Designing a minibinder against a Bacillaceae capsid protein

The target is a capsid protein from Bacillaceae, or possibly one domain of it: MDFVKVRKDHIKWNIQRNPTDITISRTEKKRVGGGFDEAESNPGPFTVRIYQASTTETKETNGVVGAKQTNDSWSMLADSEADLKSGTNVEDRFEAGGYGHFVITAVRPQIVMNQIVGYQADLERVG

The starting minibinder is: QEYIYIYINDKGGAEPLLELLRKKVPVDQSKIIQVFEQLIKIIREFADEGDEVEISEDEFIDIIKNDAEIEKDDENQ

Computed backbone of the complex, before any changes:
Amino acid sequence: MDFVKVRKDHIKWNIQRNPTDITISRTEKKRVGGGFDEAESNPGPFTVRIYQASTTETKETNGVVGAKQTNDSWSMLADSEADLKSGTNVEDRFEAGGYGHFVITAVRPQIVMNQIVGYQADLERVG
Amino acid sequence: QEYIYIYINDKGGAEPLLELLRKKVPVDQSKIIQVFEQLIKIIREFADEGDEVEISEDEFIDIIKNDAEIEKDDENQ
């Protein structure tokens, strides 16, 4: 039995318990000609599961402890075929119907036997 | 990177993994154990008898933690 395939299917099953279809609005910065150029693309559509984690009471920001973030903690489960990015030179945004507008703040691949079987992403709700 | 081999059948093979979880995640283990039991059930249902699953300790712990976050959402719905 191929356990990589089992986990990929299991993650898809988890998504189907509360599925949401999204399309990413992606802006990337590239240095060209002594300035910055922005490239836009729209990866998707793909089906994800959007959920809330516990509220974080303490957050370290730039090495400073004590800043408290009171925004909702949002997360997303995606299968291995999702195209998600985060970082300083890329911004992934999407609109999710009854949930609102989100920015992806971190992408955490789940890896089994050196293969990506799915993703968990941290989200910030911005509208 | 350390790898573990999982030989799991309908009678056993999961005990070393449970002990690993108790050592690596020492607090609030009831949800972690529940998610672990669910993963073992899935492996037993889809793996042929006698199959081995090779997985790193870090990958195993990550699977359990990720699934536990999702199970909290199911309880809140």

All structures and binding outcomes here are computed predictions, not laboratory measurements.

Trial 1 mutates binder Asn66 to Phe, in helix 3, and the modelled interaction gets stronger. Asn only grazes the target's Gln110 and Gln120, whereas Phe rests against both and reaches Ile11, Leu77 and Tyr119. The ring probably helps by covering this partly greasy patch, though the whole binder also shifts. This variant becomes the parent sequence, the one on which new mutations are made and judged.

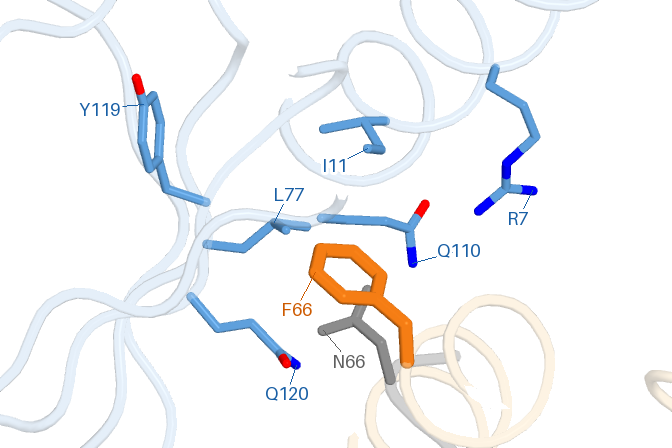
Asn66 to Phe, with the old side chain gray, the new one orange, and target residues including Ile11, Leu77 and Tyr119 blue. These views use one predicted model apiece and draw its polar contacts as dashes; the text counts only contacts that most of the models share.

Trial 2 changes Glu49 to Pro in a binder loop, and predicted affinity is about the same. Glu has just a glancing contact with target Met1 and Pro has no lasting one, so little seems to be at stake. The parent sequence stays.

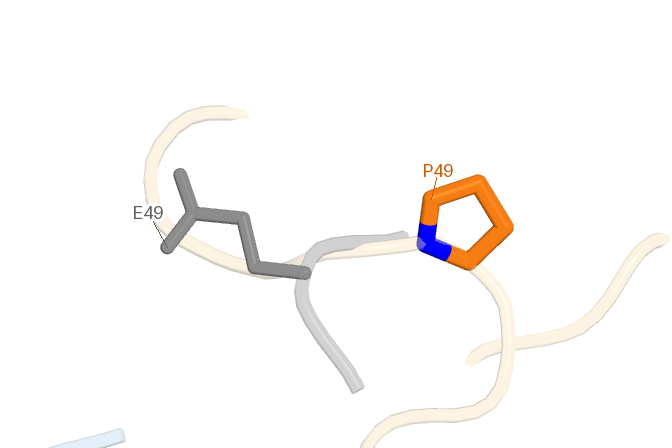
Glu49 to Pro, with the old binder overlaid on the new pose and no target residue near enough to draw.

Trial 3 combines Phe46 to Arg, Glu49 to Pro and Val53 to Ile, giving a better predicted binder. In helix 2, Arg46 gives up Phe's contacts with target Asp2, Phe3 and Val6, keeps Met1, and forms a salt bridge with Asp9. In strand 2, the larger Ile53 reaches target Met1 as well as Phe3. The binder shifts, bringing helix 2 against target Trp13. Charge pairing and added nonpolar contact may both contribute, and all three mutations are kept.

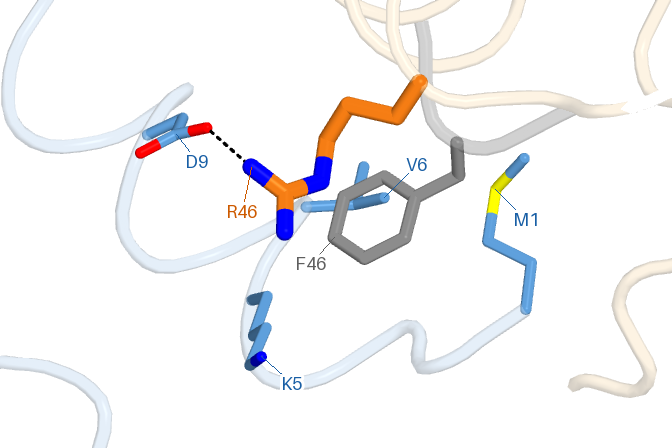
Phe46 to Arg near target Met1, Lys5, Val6 and Asp9, with the old binder overlaid on the new pose.

Trial 4 shortens Glu71 to Asp in helix 3, and predicted affinity is much lower. Both acids pair with target Arg17 and Arg49, but Asp no longer lies against Arg17. That lost packing may matter, although it hardly explains so large a drop. Glu stays.

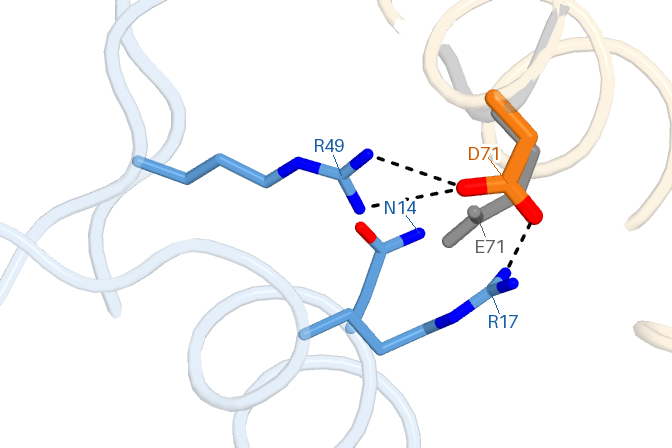
Glu71 to Asp beside target Asn14, Arg17 and Arg49.

With Ile42 to Leu in helix 2, trial 5 is predicted to bind more weakly. Leu keeps target Val6 and His10 but loses Asp9, and the binder's neighboring Ile43 comes away from Val6. The two side chains differ only in branching, which suggests a problem of fit in this setting. The mutation is set aside.

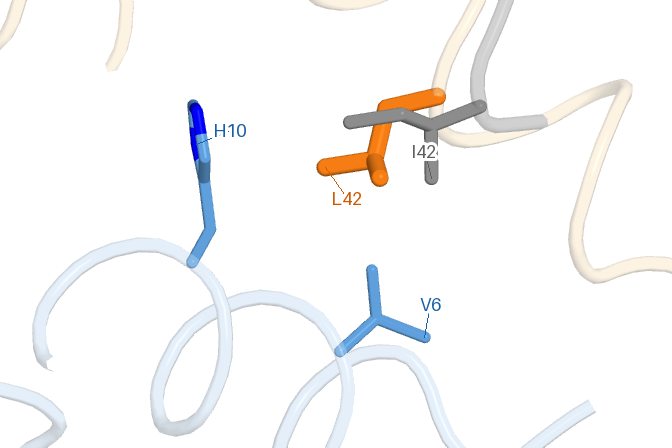
Ile42 to Leu by target Val6 and His10, with the old binder overlaid on the new pose.

Trial 6 brings Gln34 to Glu, Gln38 to Lys, Asp51 to Glu and Glu71 to Ile, and predicted affinity is higher. In helix 2, Glu34 turns a hydrogen bond with target Arg17 into a salt bridge, while Lys38 lies along target His10 and Trp13 as Gln did. Loop residue 51 remains peripheral. Ile71 gives up its predecessor's salt bridges yet still leans on Arg17, hinting that packing matters more than charge there. All four enter the parent sequence, with no way to divide the credit.

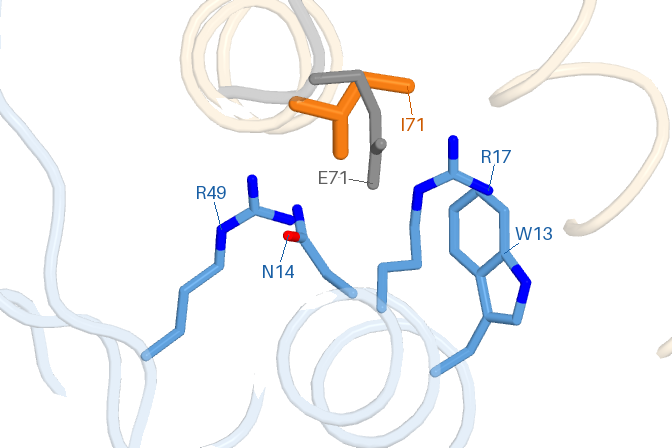
Glu71 to Ile among target Trp13, Asn14, Arg17 and Arg49.

Trial 7 switches Asp73 to Lys in helix 3, and the modelled interaction gets far weaker. Lys keeps target Tyr51 and adds Ala53, but binder Asp74 loses its salt bridge to target Arg17. A positive charge is plausibly unwelcome so near the target's Arg49. Asp is retained.

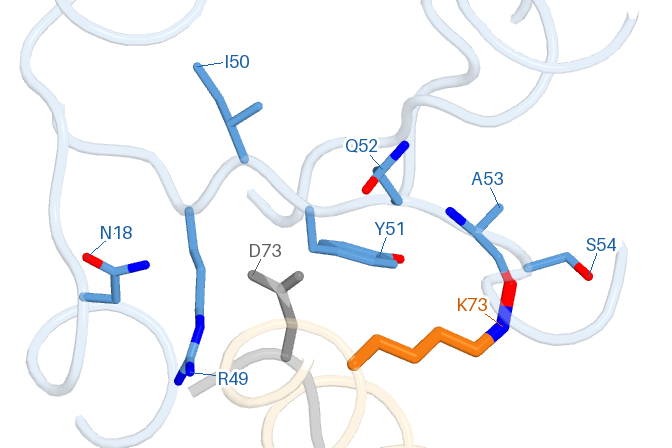
Asp73 to Lys near target Arg49, Tyr51 and Ala53.

Trial 8, with Ile43 to Val, Glu52 to Trp and Glu69 to Ala, yields a poorer predicted binder. Val43 in helix 2 still meets target Val6, Trp52 in strand 2 only skims target Met1, and Ala69 in helix 3 loses a faint contact with target Thr55. These small differences do not explain the decline. None is kept.

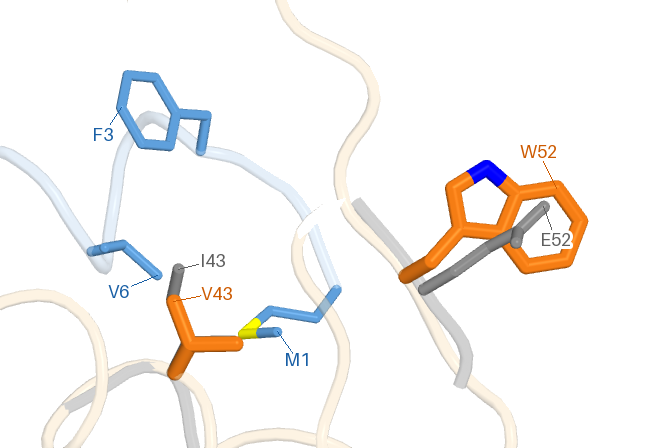
Ile43 to Val and Glu52 to Trp, with target Met1, Phe3 and Val6.

Trial 9 makes Lys38 to Arg, Leu39 to Phe and Asp67 to Asn, leaving predicted affinity essentially level. Arg38 keeps the same partners, and Phe39 in helix 2 adds target Val6. In helix 3, Asn67 trades a salt bridge with target Arg7 for hydrogen bonds to His10 and Asn14. Gains and losses may cancel, and the parent sequence stands.

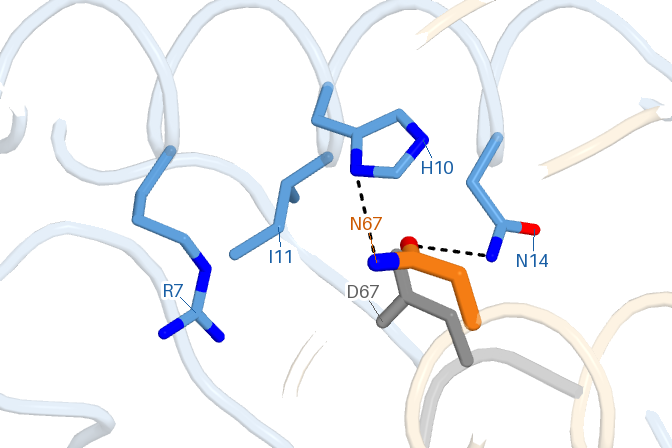
Asp67 to Asn among target Arg7, His10, Ile11 and Asn14.

Trial 10 introduces Lys38 to Gly, Ala47 to Met, Ile70 to Arg and Ile71 to Lys, and is far inferior by the score. The binder cannot be placed reliably, so the new contacts are unknown. Previously, Ile70 sat against target Arg49, Tyr51 and Leu77, and Ile71 against Arg17. Positive charges there could repel the arginines, and Gly could loosen helix 2. The set is dropped.

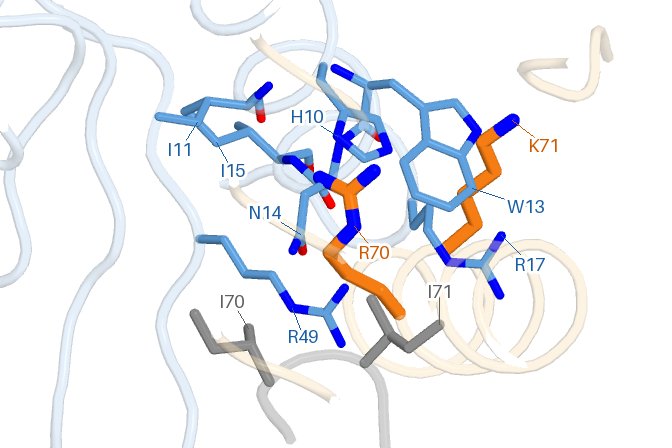
Ile70 to Arg and Ile71 to Lys, overlaid on the earlier design's pose, near target Trp13, Arg17 and Arg49.

Trial 11 repeats Ile42 to Leu, and the variant is predicted to bind more tightly. Leu now holds target Asp9 and His10 and releases Val6, while binder Ile43 moves from target Val6 to Phe3. The parent sequence has changed since trial 5, including at nearby position 38, so the preferred shape apparently depends on its surroundings. Leu42 is carried forward.

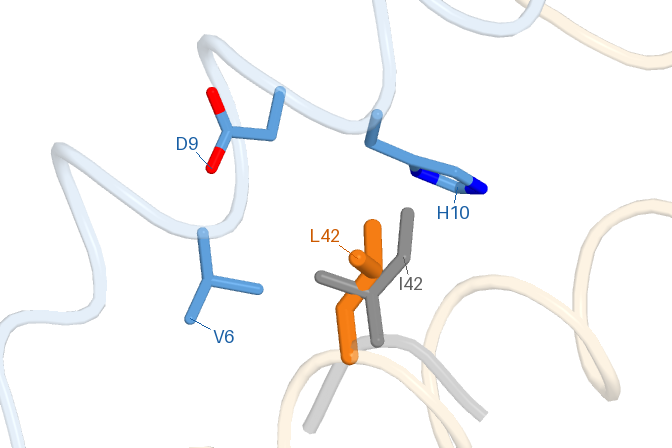
Ile42 to Leu beside target Val6, Asp9 and His10.

In trial 12, Lys38 to Ile, Leu39 to Arg and Asp73 to Glu make a much poorer predicted binder, with no trustworthy placement on the target. Leu39 had been nestled against target Phe3 and His10, where a charge may be costly. However, Lys38's contact with target Trp13 and Asp73's salt bridge to target Arg49 are also at risk, so the cause is uncertain. All three are discarded.

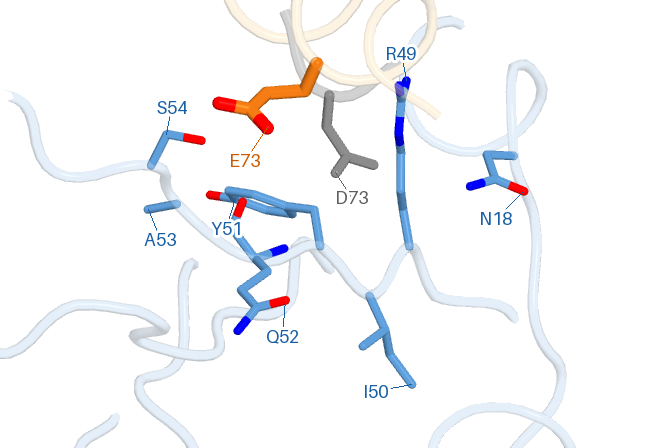
Asp73 to Glu near target Asn18, Arg49 and Tyr51.

Trial 13 applies Glu34 to Ser, Arg46 to His, Phe66 to Gln and Asp74 to Ala, and predicted affinity falls sharply. Ser34 loses the salt bridge to target Arg17, His46 offers target Asp9 a hydrogen bond instead of one, and Ala74 in helix 3 forfeits those to target Arg17 and Arg49. Gln66 also leaves target Leu77 and Gln110. The losses probably add up, and nothing is kept.

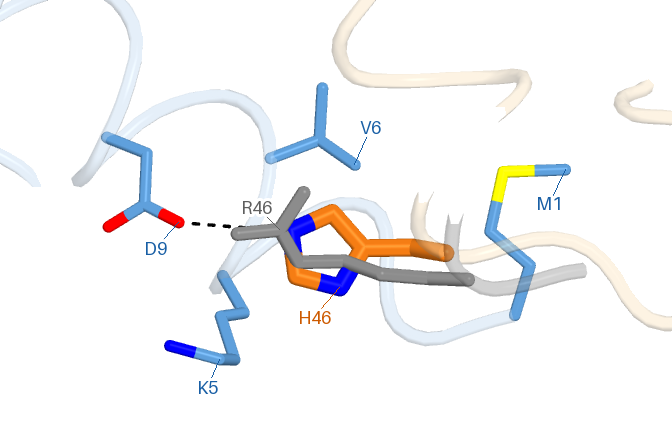
Arg46 to His with target Met1, Lys5, Val6 and Asp9.

Trial 14 changes Lys31 to Ile, Glu52 to Lys and Phe66 to Leu, and the modelled interaction strengthens. Ile31 in helix 2 makes no lasting contact, but it removes a positive charge near target Arg17, which may ease repulsion. Position 52 stays off the interface. Leu66 keeps target Gln110 and Gln120 while losing Leu77, and binder Ile71 gains target Trp13. The three join the parent sequence together.

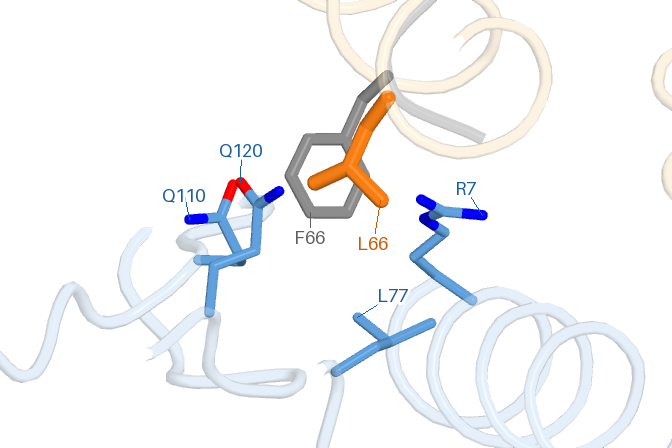
Phe66 to Leu among target Arg7, Leu77, Gln110 and Gln120.

Trial 15 carries Gln29 to Glu, Leu39 to Phe and Phe60 to Leu, and is predicted to bind far more weakly. Phe39 adds target Val6, but binder Ile63 loses target Phe3 and a backbone hydrogen bond to Arg7, and binder Leu66 loses target Gln110. Positions 29 and 60 have no stable target partners, so any effect from them is presumably indirect, perhaps through the binder's fold. The parent sequence is unchanged.

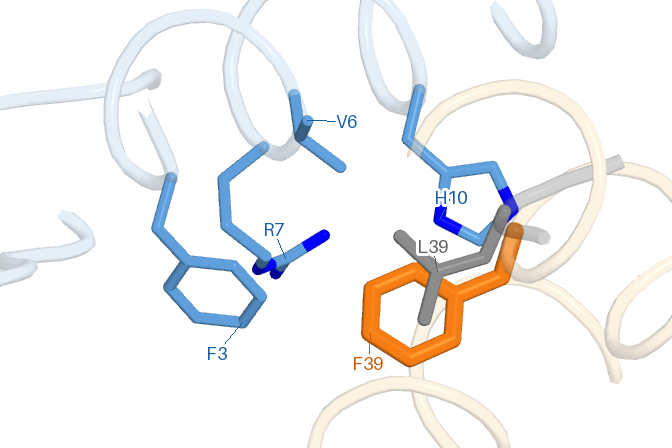
Leu39 to Phe beside target Phe3, Val6, Arg7 and His10.

Trial 16 combines Glu54 to Pro, Ile63 to Val, Leu66 to Ile and Asp67 to Ser, and predicted affinity is far lower. In helix 3, the smaller Val63 loses target Phe3 and Val112, Ile66 swaps target Gln110 for Leu77, and Ser67 lacks the salt bridge to target Arg7. This thinner interface is a likely cause, and Pro54 may also distort strand 2. None is adopted.

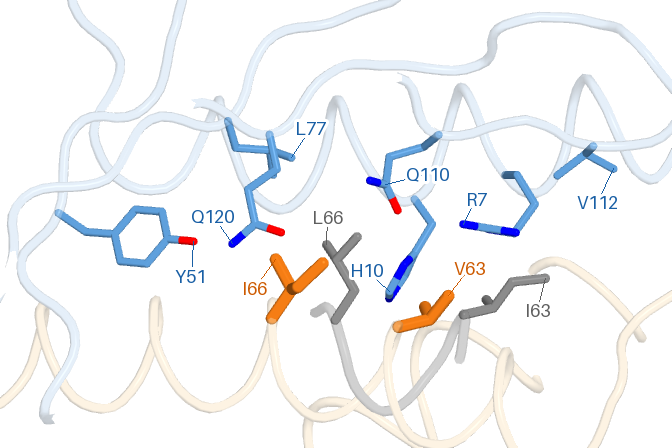
Leu66 to Ile and Ile63 to Val near target Arg7, Leu77, Gln110 and Val112.

The best design overall comes from trial 14 and is a far better predicted binder than the start, with a confidently modelled interface: QEYIYIYINDKGGAEPLLELLRKKVPVDQSIIIEVFEKLIKLIRERADPGEKIEISEDEFIDIIKLDAEIIKDDENQ

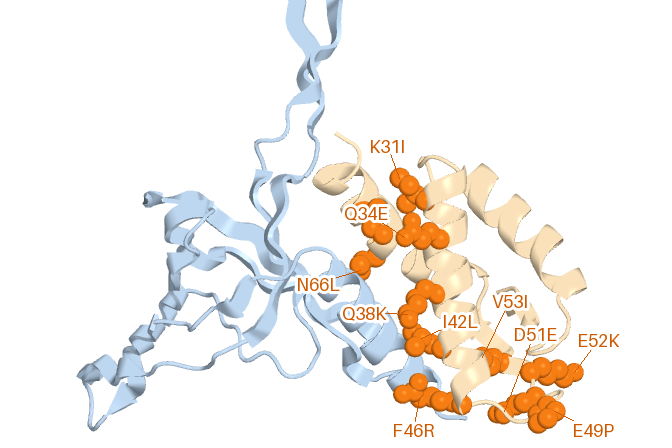
The final complex, with the target pale blue, the binder pale orange, and side chains that differ from the start as orange spheres.

Against this target, the predictions favor nonpolar packing supported by matched charges. Binder Leu39, Ile43, Ile53, Ile55 and Ile63 gather around target Phe3, while binder Val35, Lys38 and Leu42 cover the helix face bearing target His10 and Trp13. Helix 3 does well with Phe or Leu at 66 against target Gln110 and Gln120, Ile70 against Tyr51 and Leu77, and a side chain at 71 that can lie against Arg17. The target's Arg7, Arg17 and Arg49 are met by binder acids at 34, 67, 74 and 75, and its Asp9 by binder Arg46.

The predictions disfavor Lys at binder position 73 and the short Asp at 71. Less certainly, since those mutations came in groups, they argue against positive charges facing the target's arginines, a charge at 39, a smaller residue at 63, and stripping away several salt bridges without replacement. Close choices, such as Ile or Leu at 42, depend on the rest of the binder and are worth revisiting as it changes.